Engineer: How does a nanobody grip a surface where greasy leucines and isoleucines sit among charged glutamates and arginines? That is the problem posed by this DksA/TraR C4-type zinc finger protein from Acidimicrobiales.

The target sequence is: MSDAFAEKRSILEQEKALLLRRIDELTIGGEIDMDYDDDFADRAQVAGEVGENLTLANALGVQLRLVEKALVRMDEGTYGTCEVCTEPIEAERLNILPMTNHCIAHA

The starting nanobody is: QVQLVESGGGLVQPGGSLRLSCAASRSIFFLILSGWYRQAPGKERESVASHLGLGGTNYADSVKGRFTISRDNAKNTVYLQMNSLKPEDTAVYYCTTFDIVTNEESWGQGTQVTVSS

Predicted complex (target, then binder):
Amino acid sequence: MSDAFAEKRSILEQEKALLLRRIDELTIGGEIDMDYDDDFADRAQVAGEVGENLTLANALGVQLRLVEKALVRMDEGTYGTCEVCTEPIEAERLNILPMTNHCIAHA
Amino acid sequence: QVQLVESGGGLVQPGGSLRLSCAASRSIFFLILSGWYRQAPGKERESVASHLGLGGTNYADSVKGRFTISRDNAKNTVYLQMNSLKPEDTAVYYCTTFDIVTNEESWGQGTQVTVSS
Repeated sequence: MSDAFAEKRSILEQEKALLLRRIDELTIGGEIDMDYDDDFADRAQVAGEVGENLTLANALGVQLRLVEKALVRMDEGTYGTCEVCTEPIEAERLNILPMTNHCIAHA
Repeated sequence: QVQLVESGGGLVQPGGSLRLSCAASRSIFFLILSGWYRQAPGKERESVASHLGLGGTNYADSVKGRFTISRDNAKNTVYLQMNSLKPEDTAVYYCTTFDIVTNEESWGQGTQVTVSS
């Protein structure tokens, strides 16, 4: 385990927890209710809200996978190298985007 | 492609403040990662600040305590509040966003900040 990445691992673990909680909120706390009452306007509004929440949940899922991939790369020893050119990712870039897999040139 | 337009730069005296704005060309899901870089003449581009979507923020050591990144999701705008400005902060400031759906980074054209007496 590299101490050089311990702080970034802590940041990524915290972000992972926030992403998981927000995804749960969009799928559970958002109260997706498929009400088949006679009011079609209410049903269309509910369906629209479900669609928006699922779209946001899917986007969060993509971000979550990026964070999880970075954590796996830390475990495997490849964190901090660009997936395209295999050169080290700039330290300042990792400081502000700890989940990135690409250097500035291949961003 | 998200288009980004920075504004709010200018000439300011040392110790002054500026607020930079980065307006996105379309609706941002709250999840698009955003950040600020800067580049002074003859120097390498350096990171300044980032906002990780859900409230995680990161800052370069040289600006901690003086700069604050924030978002206004209703306006699709990211801000960088810069206080206690120093001549060393003189640079062109760029905002960036990462589109998590397309896996593409977008960059603005930059706004000049000059800190000089």

Analyst: It has to cover nonpolar patches without burying charges unpartnered. All structures and binding effects here are computed estimates, untested by experiment. Numbering runs sequentially along each chain, not by an antibody scheme, and mutations are always the binder's.

Engineer: The first step is N58K, in CDR2. The starting design has no reliable pose, so N58 has no assignable contacts. Gain, loss or neutral?

Analyst: A predicted loss, so the start remains the incumbent, our best design so far. The variant has no reliable pose either, leaving no contacts to explain why.

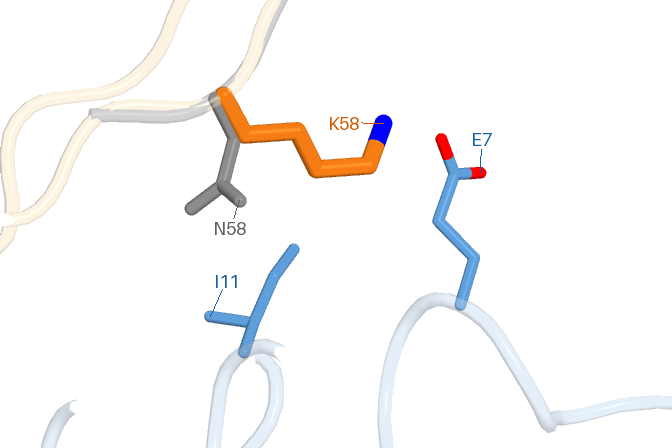
N58K near target E7 and I11, with the old binder overlaid on the new pose; close-ups show old side chains gray, new ones orange and target residues blue. Dashes in these pictures mark polar contacts in a single prediction; the discussion ignores those that don't recur across predictions.

Engineer: Would swapping the incumbent for L54G, at another CDR2 residue without assignable contacts, improve our hit?

Analyst: Yes, a predicted improvement, and it is kept. A pose emerges in which the G54 backbone hydrogen-bonds to target E15. Removing the side chain probably lets the loop approach that helix.

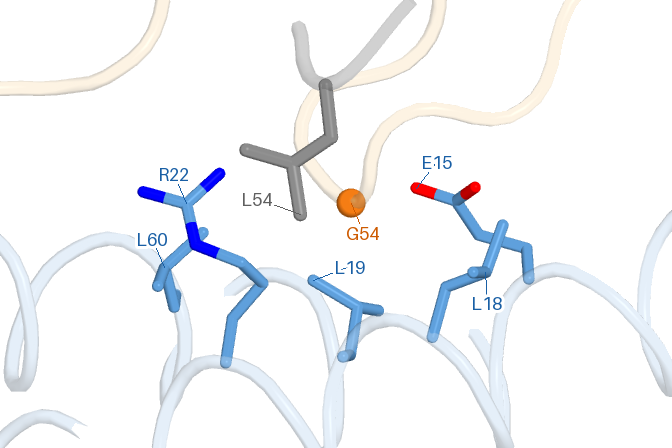
L54G beside target E15, L18, L19 and R22.

Engineer: F98 in CDR3 rests against target L97. Does F98M sacrifice binding strength?

Analyst: No, predicted strength is preserved, and the incumbent stays. Methionine only grazes target L97, and binder R71 now lies near the like-charged target R22. The ring's fuller contact seems dispensable here.

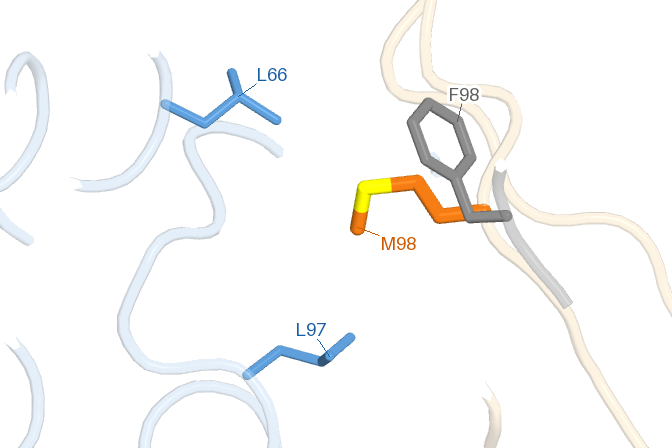
F98M near target L66 and L97, with the old binder overlaid on the new pose.

Engineer: L31 in CDR1 leans on target L56. How would you label L31R?

Analyst: Neutral in the prediction, so L31 stays. Arginine finds no lasting partner, suggesting that the leucine's contact contributes little.

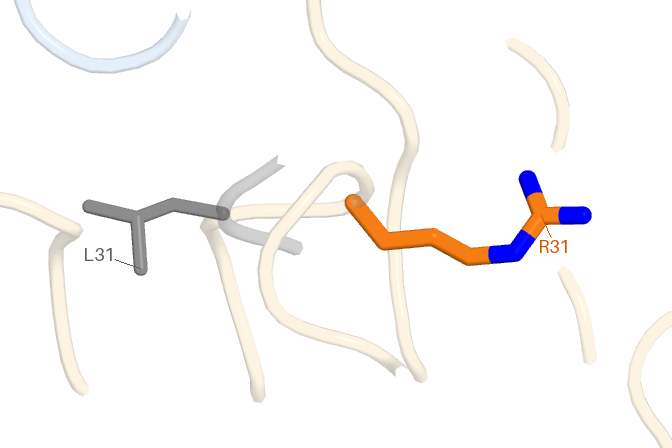
L31R, with the old binder overlaid on the new pose and no target residue close enough to draw.

Engineer: Would L31F, replacing that same leucine against target L56, improve on the incumbent?

Analyst: No, it's modelled as a lateral change and isn't kept. F31 hydrogen-bonds to target Q63 through its backbone. With charged and aromatic replacements faring alike, this position looks tolerant.

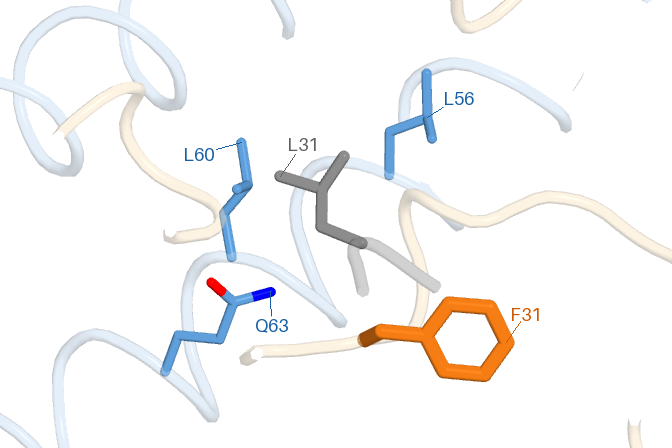
L31F with target L56, L60 and Q63.

Engineer: F30 in CDR1 contacts target A59, while G55 in CDR2 brushes target E15 and L18. Does F30Y with G55R sacrifice strength?

Analyst: Yes, predicted strength falls sharply, and both are dropped. No dependable pose remains. A hydroxyl may suit the nonpolar contact poorly, or arginine may crowd the loop, but this pair can't separate those explanations.

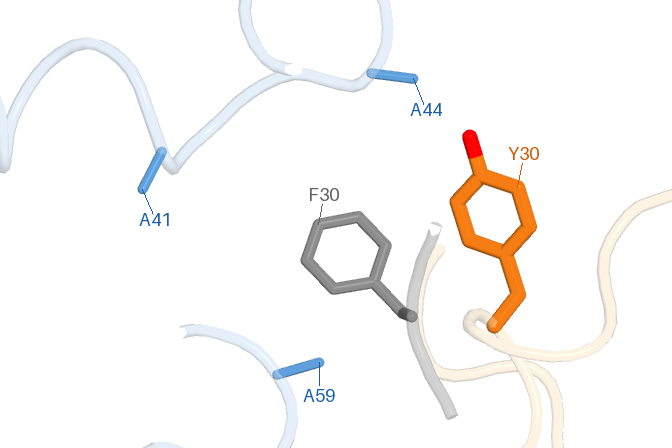
F30Y near target A41, A44 and A59, with the variant overlaid on the earlier pose.

Engineer: In the incumbent, N58 sits against target I11. Is N58I a gain, a loss or neutral?

Analyst: A predicted gain, carried forward. I58 touches both I11 and P98 of the target, and binder S50 gains a hydrogen bond to the target's I96 backbone. A nonpolar side chain plausibly suits these nonpolar neighbours better than asparagine or the lysine tried earlier.

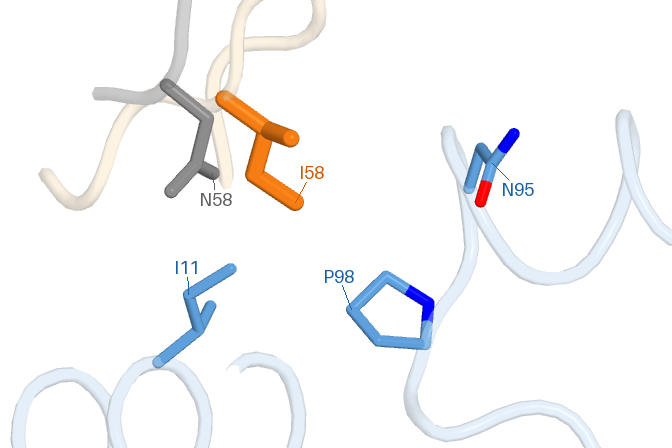
N58I with target I11, N95 and P98.

Engineer: G35 in CDR1 skims target I96, and I100 in CDR3 nestles against target A59, V62 and Q63. Would G35R with I100T be an improvement?

Analyst: No, a predicted setback, so neither stays. R35 presses on target I96, but T100 has no stable contact. Binder Y37 loses target I96, and binder S47 loses its hydrogen bonds to target E92. Arginine may displace these framework residues, while threonine may be too small and polar for the helix.

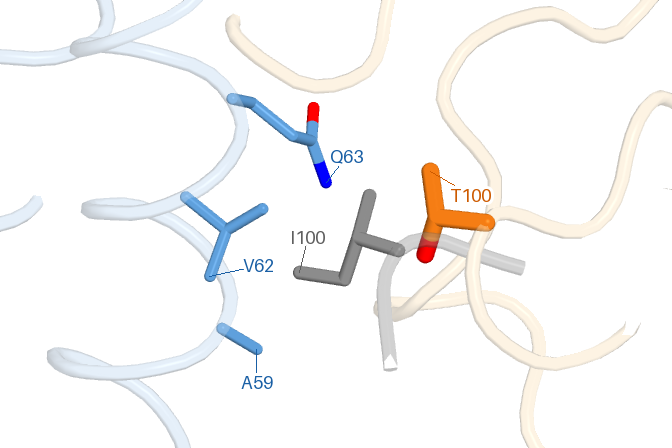
I100T with target A59, V62 and Q63.

Engineer: F30 now lies against target T55, L56 and A59, with a backbone hydrogen bond to target Q63. S50 in CDR2 touches target I96 and bonds to its backbone. Does F30Y with S50P cost strength?

Analyst: Yes, a great deal in the prediction, and both are discarded. The pose becomes unreliable. Proline lacks serine's hydroxyl and constrains the backbone. F30Y has now appeared in two large losses, but never alone, so its share is uncertain.

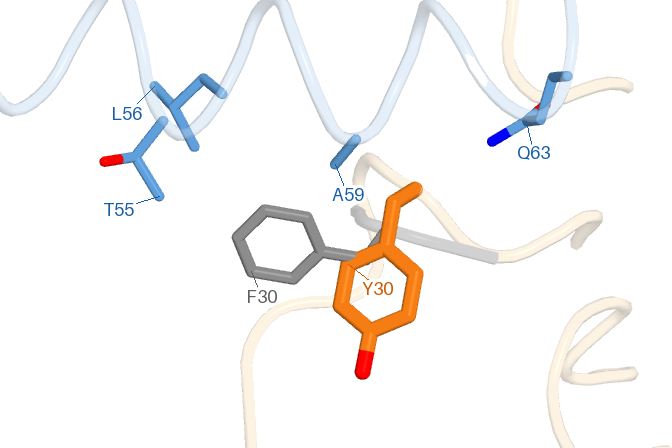
F30Y with target T55, L56, A59 and Q63.

Engineer: L33 in CDR1 covers target I96 and L97. What label goes on L33K with S50K, which replaces that same serine beside target I96?

Analyst: A large predicted loss, with no trustworthy pose, so the incumbent stands. Burying charge against this greasy patch is probably costly, though either lysine could be responsible.

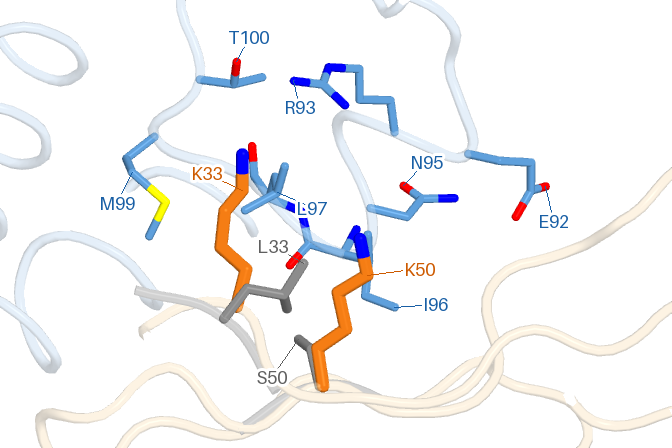
L33K and S50K near target I96, L97 and M99, with the variant overlaid on the earlier pose.

Engineer: I28 in CDR1 has no consistent contact, and N103 in CDR3 just reaches target A107. Would I28L with N103Q improve our hit?

Analyst: Yes, a predicted improvement, and both are kept. L28 still has no steady partner. Q103 hydrogen-bonds to target T100 and N101, bonds through its backbone to target R93, and rests on target H102. Binder Y37 gains contact with target E92 and the G53 backbone bonds to target R22, although binder R71 also nears that positive charge. Glutamine's longer reach is a plausible cause, but it isn't tested alone.

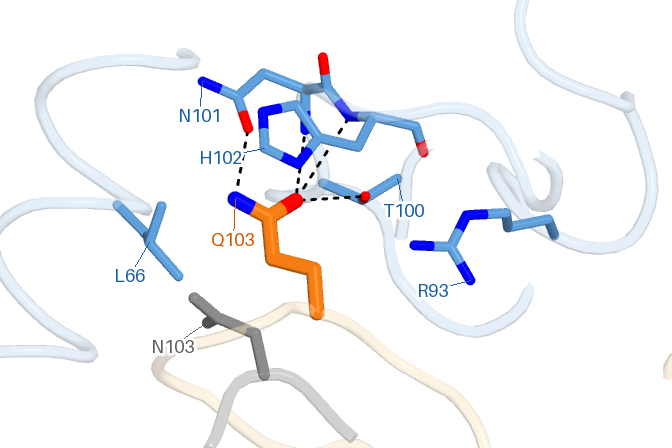
N103Q with target R93, T100, N101 and H102.

Engineer: G35 still skims target I96, and I100 now contacts target V62, Q63 and L66. Does G35S with I100F sacrifice strength?

Analyst: Yes, predicted strength drops, and neither is kept. S35 hardly touches target I96, while F100 shifts to target L66, L97 and M99. Binder Q103 loses its bonds to target R93 and T100, and binder Y37 loses target E92. The larger ring may reposition CDR3, though the serine could also matter.

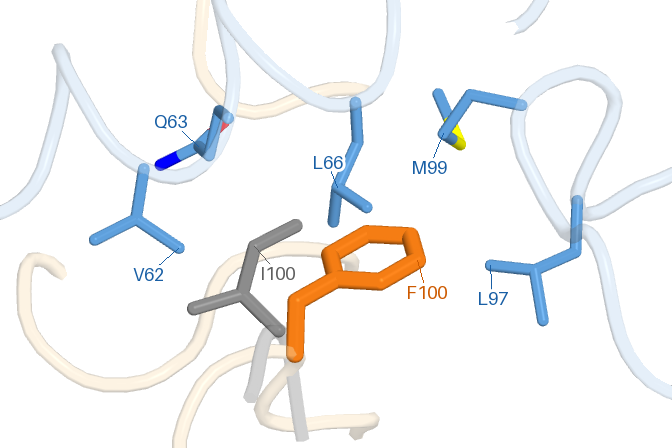
I100F with target V62, Q63, L66, L97 and M99.

Engineer: L33 now meets target Q63, L97 and M99, while T96 in CDR3 grazes target I96. How would you label L33A with T96I?

Analyst: A predicted gain, and both join the incumbent. A33 only brushes target I96 and L97, and the binder's new I96 only grazes the target's I96. Binder I100 trades target V62 for A59, and binder E105 picks up target I104. Binder G53 loses a backbone bond to target Q63, and binder Q103 loses target H102. These contacts don't clearly explain the gain; less bulk may let the surfaces settle differently.

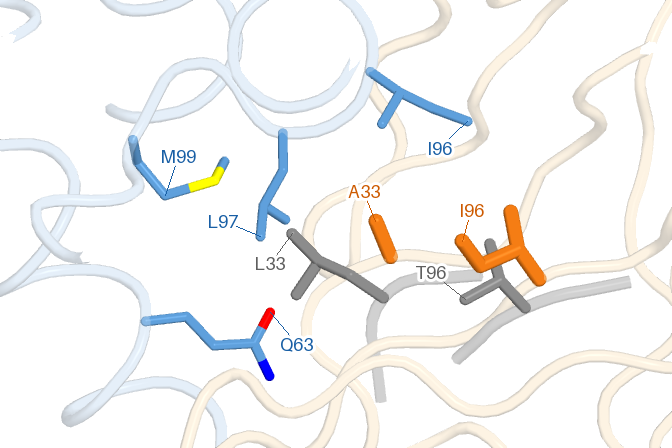
L33A and T96I with target Q63, I96, L97 and M99.

Engineer: G55 lightly touches target E15 and L18. Would swapping in G55V be an improvement?

Analyst: No, a major predicted setback, so glycine stays. V55 contacts target Q14 and L18 and makes a backbone bond to target E15. However, binder G53 loses its own backbone bond to that glutamate, binder F98 loses target I96, and binder I100 loses target A59. Added bulk probably shifts the whole binder, which would also fit the earlier G55R result.

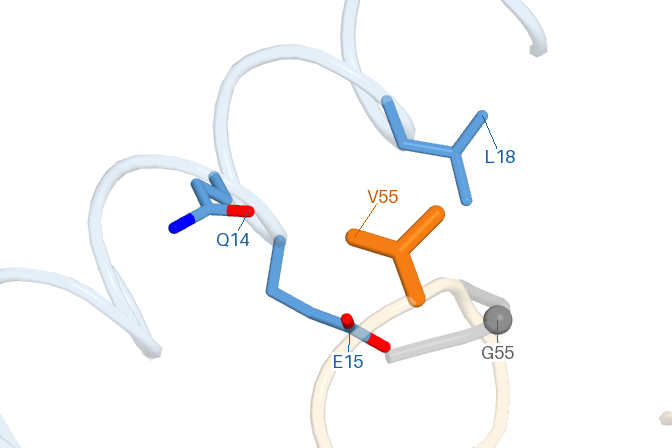
G55V with target Q14, E15 and L18.

Engineer: G54 bonds through its backbone to target E15, and binder I96 grazes target I96. Does G54E with I96L sacrifice strength?

Analyst: Yes, heavily in the prediction, so both are rejected. E54 keeps the backbone bond, lies against target E15, L18 and L19, and forms a salt bridge with target R22. Binder L96 still makes only glancing contact. Binder I32, S47 and G55 gain contacts, but G53, F98 and I100 suffer the same losses as with G55V. That resemblance suggests crowding in CDR2, although I96L could contribute.

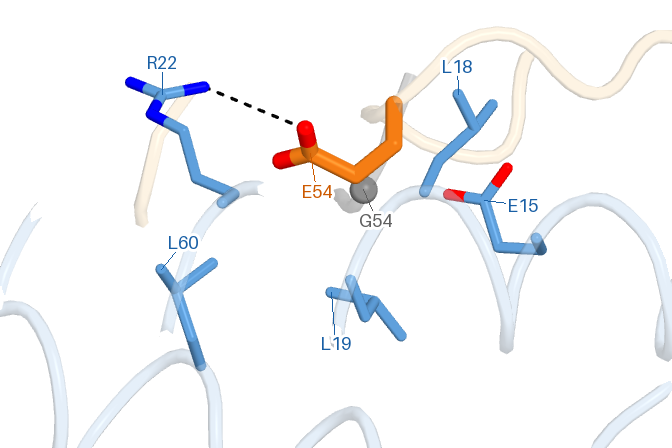
G54E with target E15, L18, L19 and R22.

Engineer: And G54I alone, at that same glycine bonded to target E15: gain, loss or neutral?

Analyst: A large predicted loss, and G54 stays. Isoleucine touches target E15, L18, L19 and R22, but the backbone bonds from positions 53 and 54 to target E15 disappear, as does binder F98's contact with target I96. Given the leucine and glutamate results too, this position seems to need glycine's small size or backbone freedom.

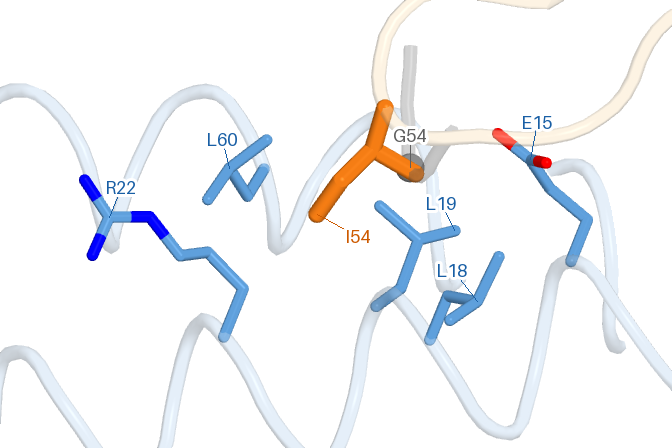
G54I with target E15, L18, L19 and R22.

Engineer: Which design comes out best overall?

Analyst: The one carrying I28L, L33A, L54G, N58I, T96I and N103Q. It is predicted to bind far better than the start, with a confidently modelled interface.

Its sequence is: QVQLVESGGGLVQPGGSLRLSCAASRSLFFLIASGWYRQAPGKERESVASHLGGGGTIYADSVKGRFTISRDNAKNTVYLQMNSLKPEDTAVYYCITFDIVTQEESWGQGTQVTVSS

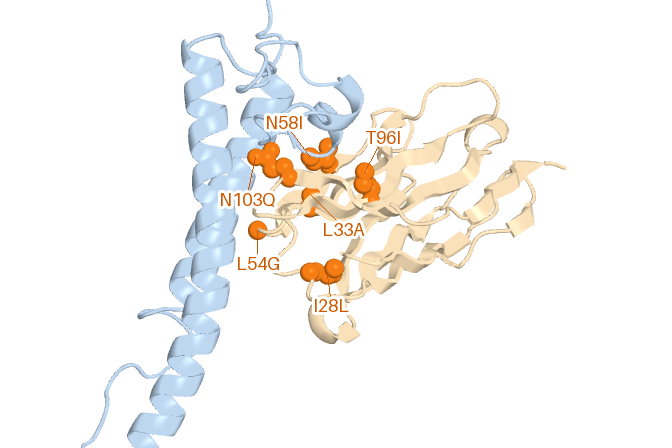
The final complex, with the target pale blue, the binder pale orange and side chains that differ from the start as orange spheres.

Engineer: So what does this target want from a binder?

Analyst: The predictions favor a glycine-rich CDR2 whose backbone, at G53, G54 and G56, hydrogen-bonds to target E15, with glycine retained at 55 too. They favor nonpolar side chains nearby: binder I58 on target I11 and P98, binder F30 and I100 on the helix around target A59, and binder I32 and F98 on target L97. Binder 31 is tolerant, and 98 accepts methionine.

Polar contacts complete the modelled interface. Binder Y37 and S47 bond to target E92, binder S50 to the target's I96 backbone, and binder Q103 to target R93, T100 and N101. Binder K64 and E105 form salt bridges with target E7 and R93, respectively.

Above all, the predictions argue against bulk at binder 54 and 55, even when it adds contacts. Less certainly, because these mutations come only in pairs, they discourage positive charges beside target I96 and replacing binder F30, G35, S50 or I100.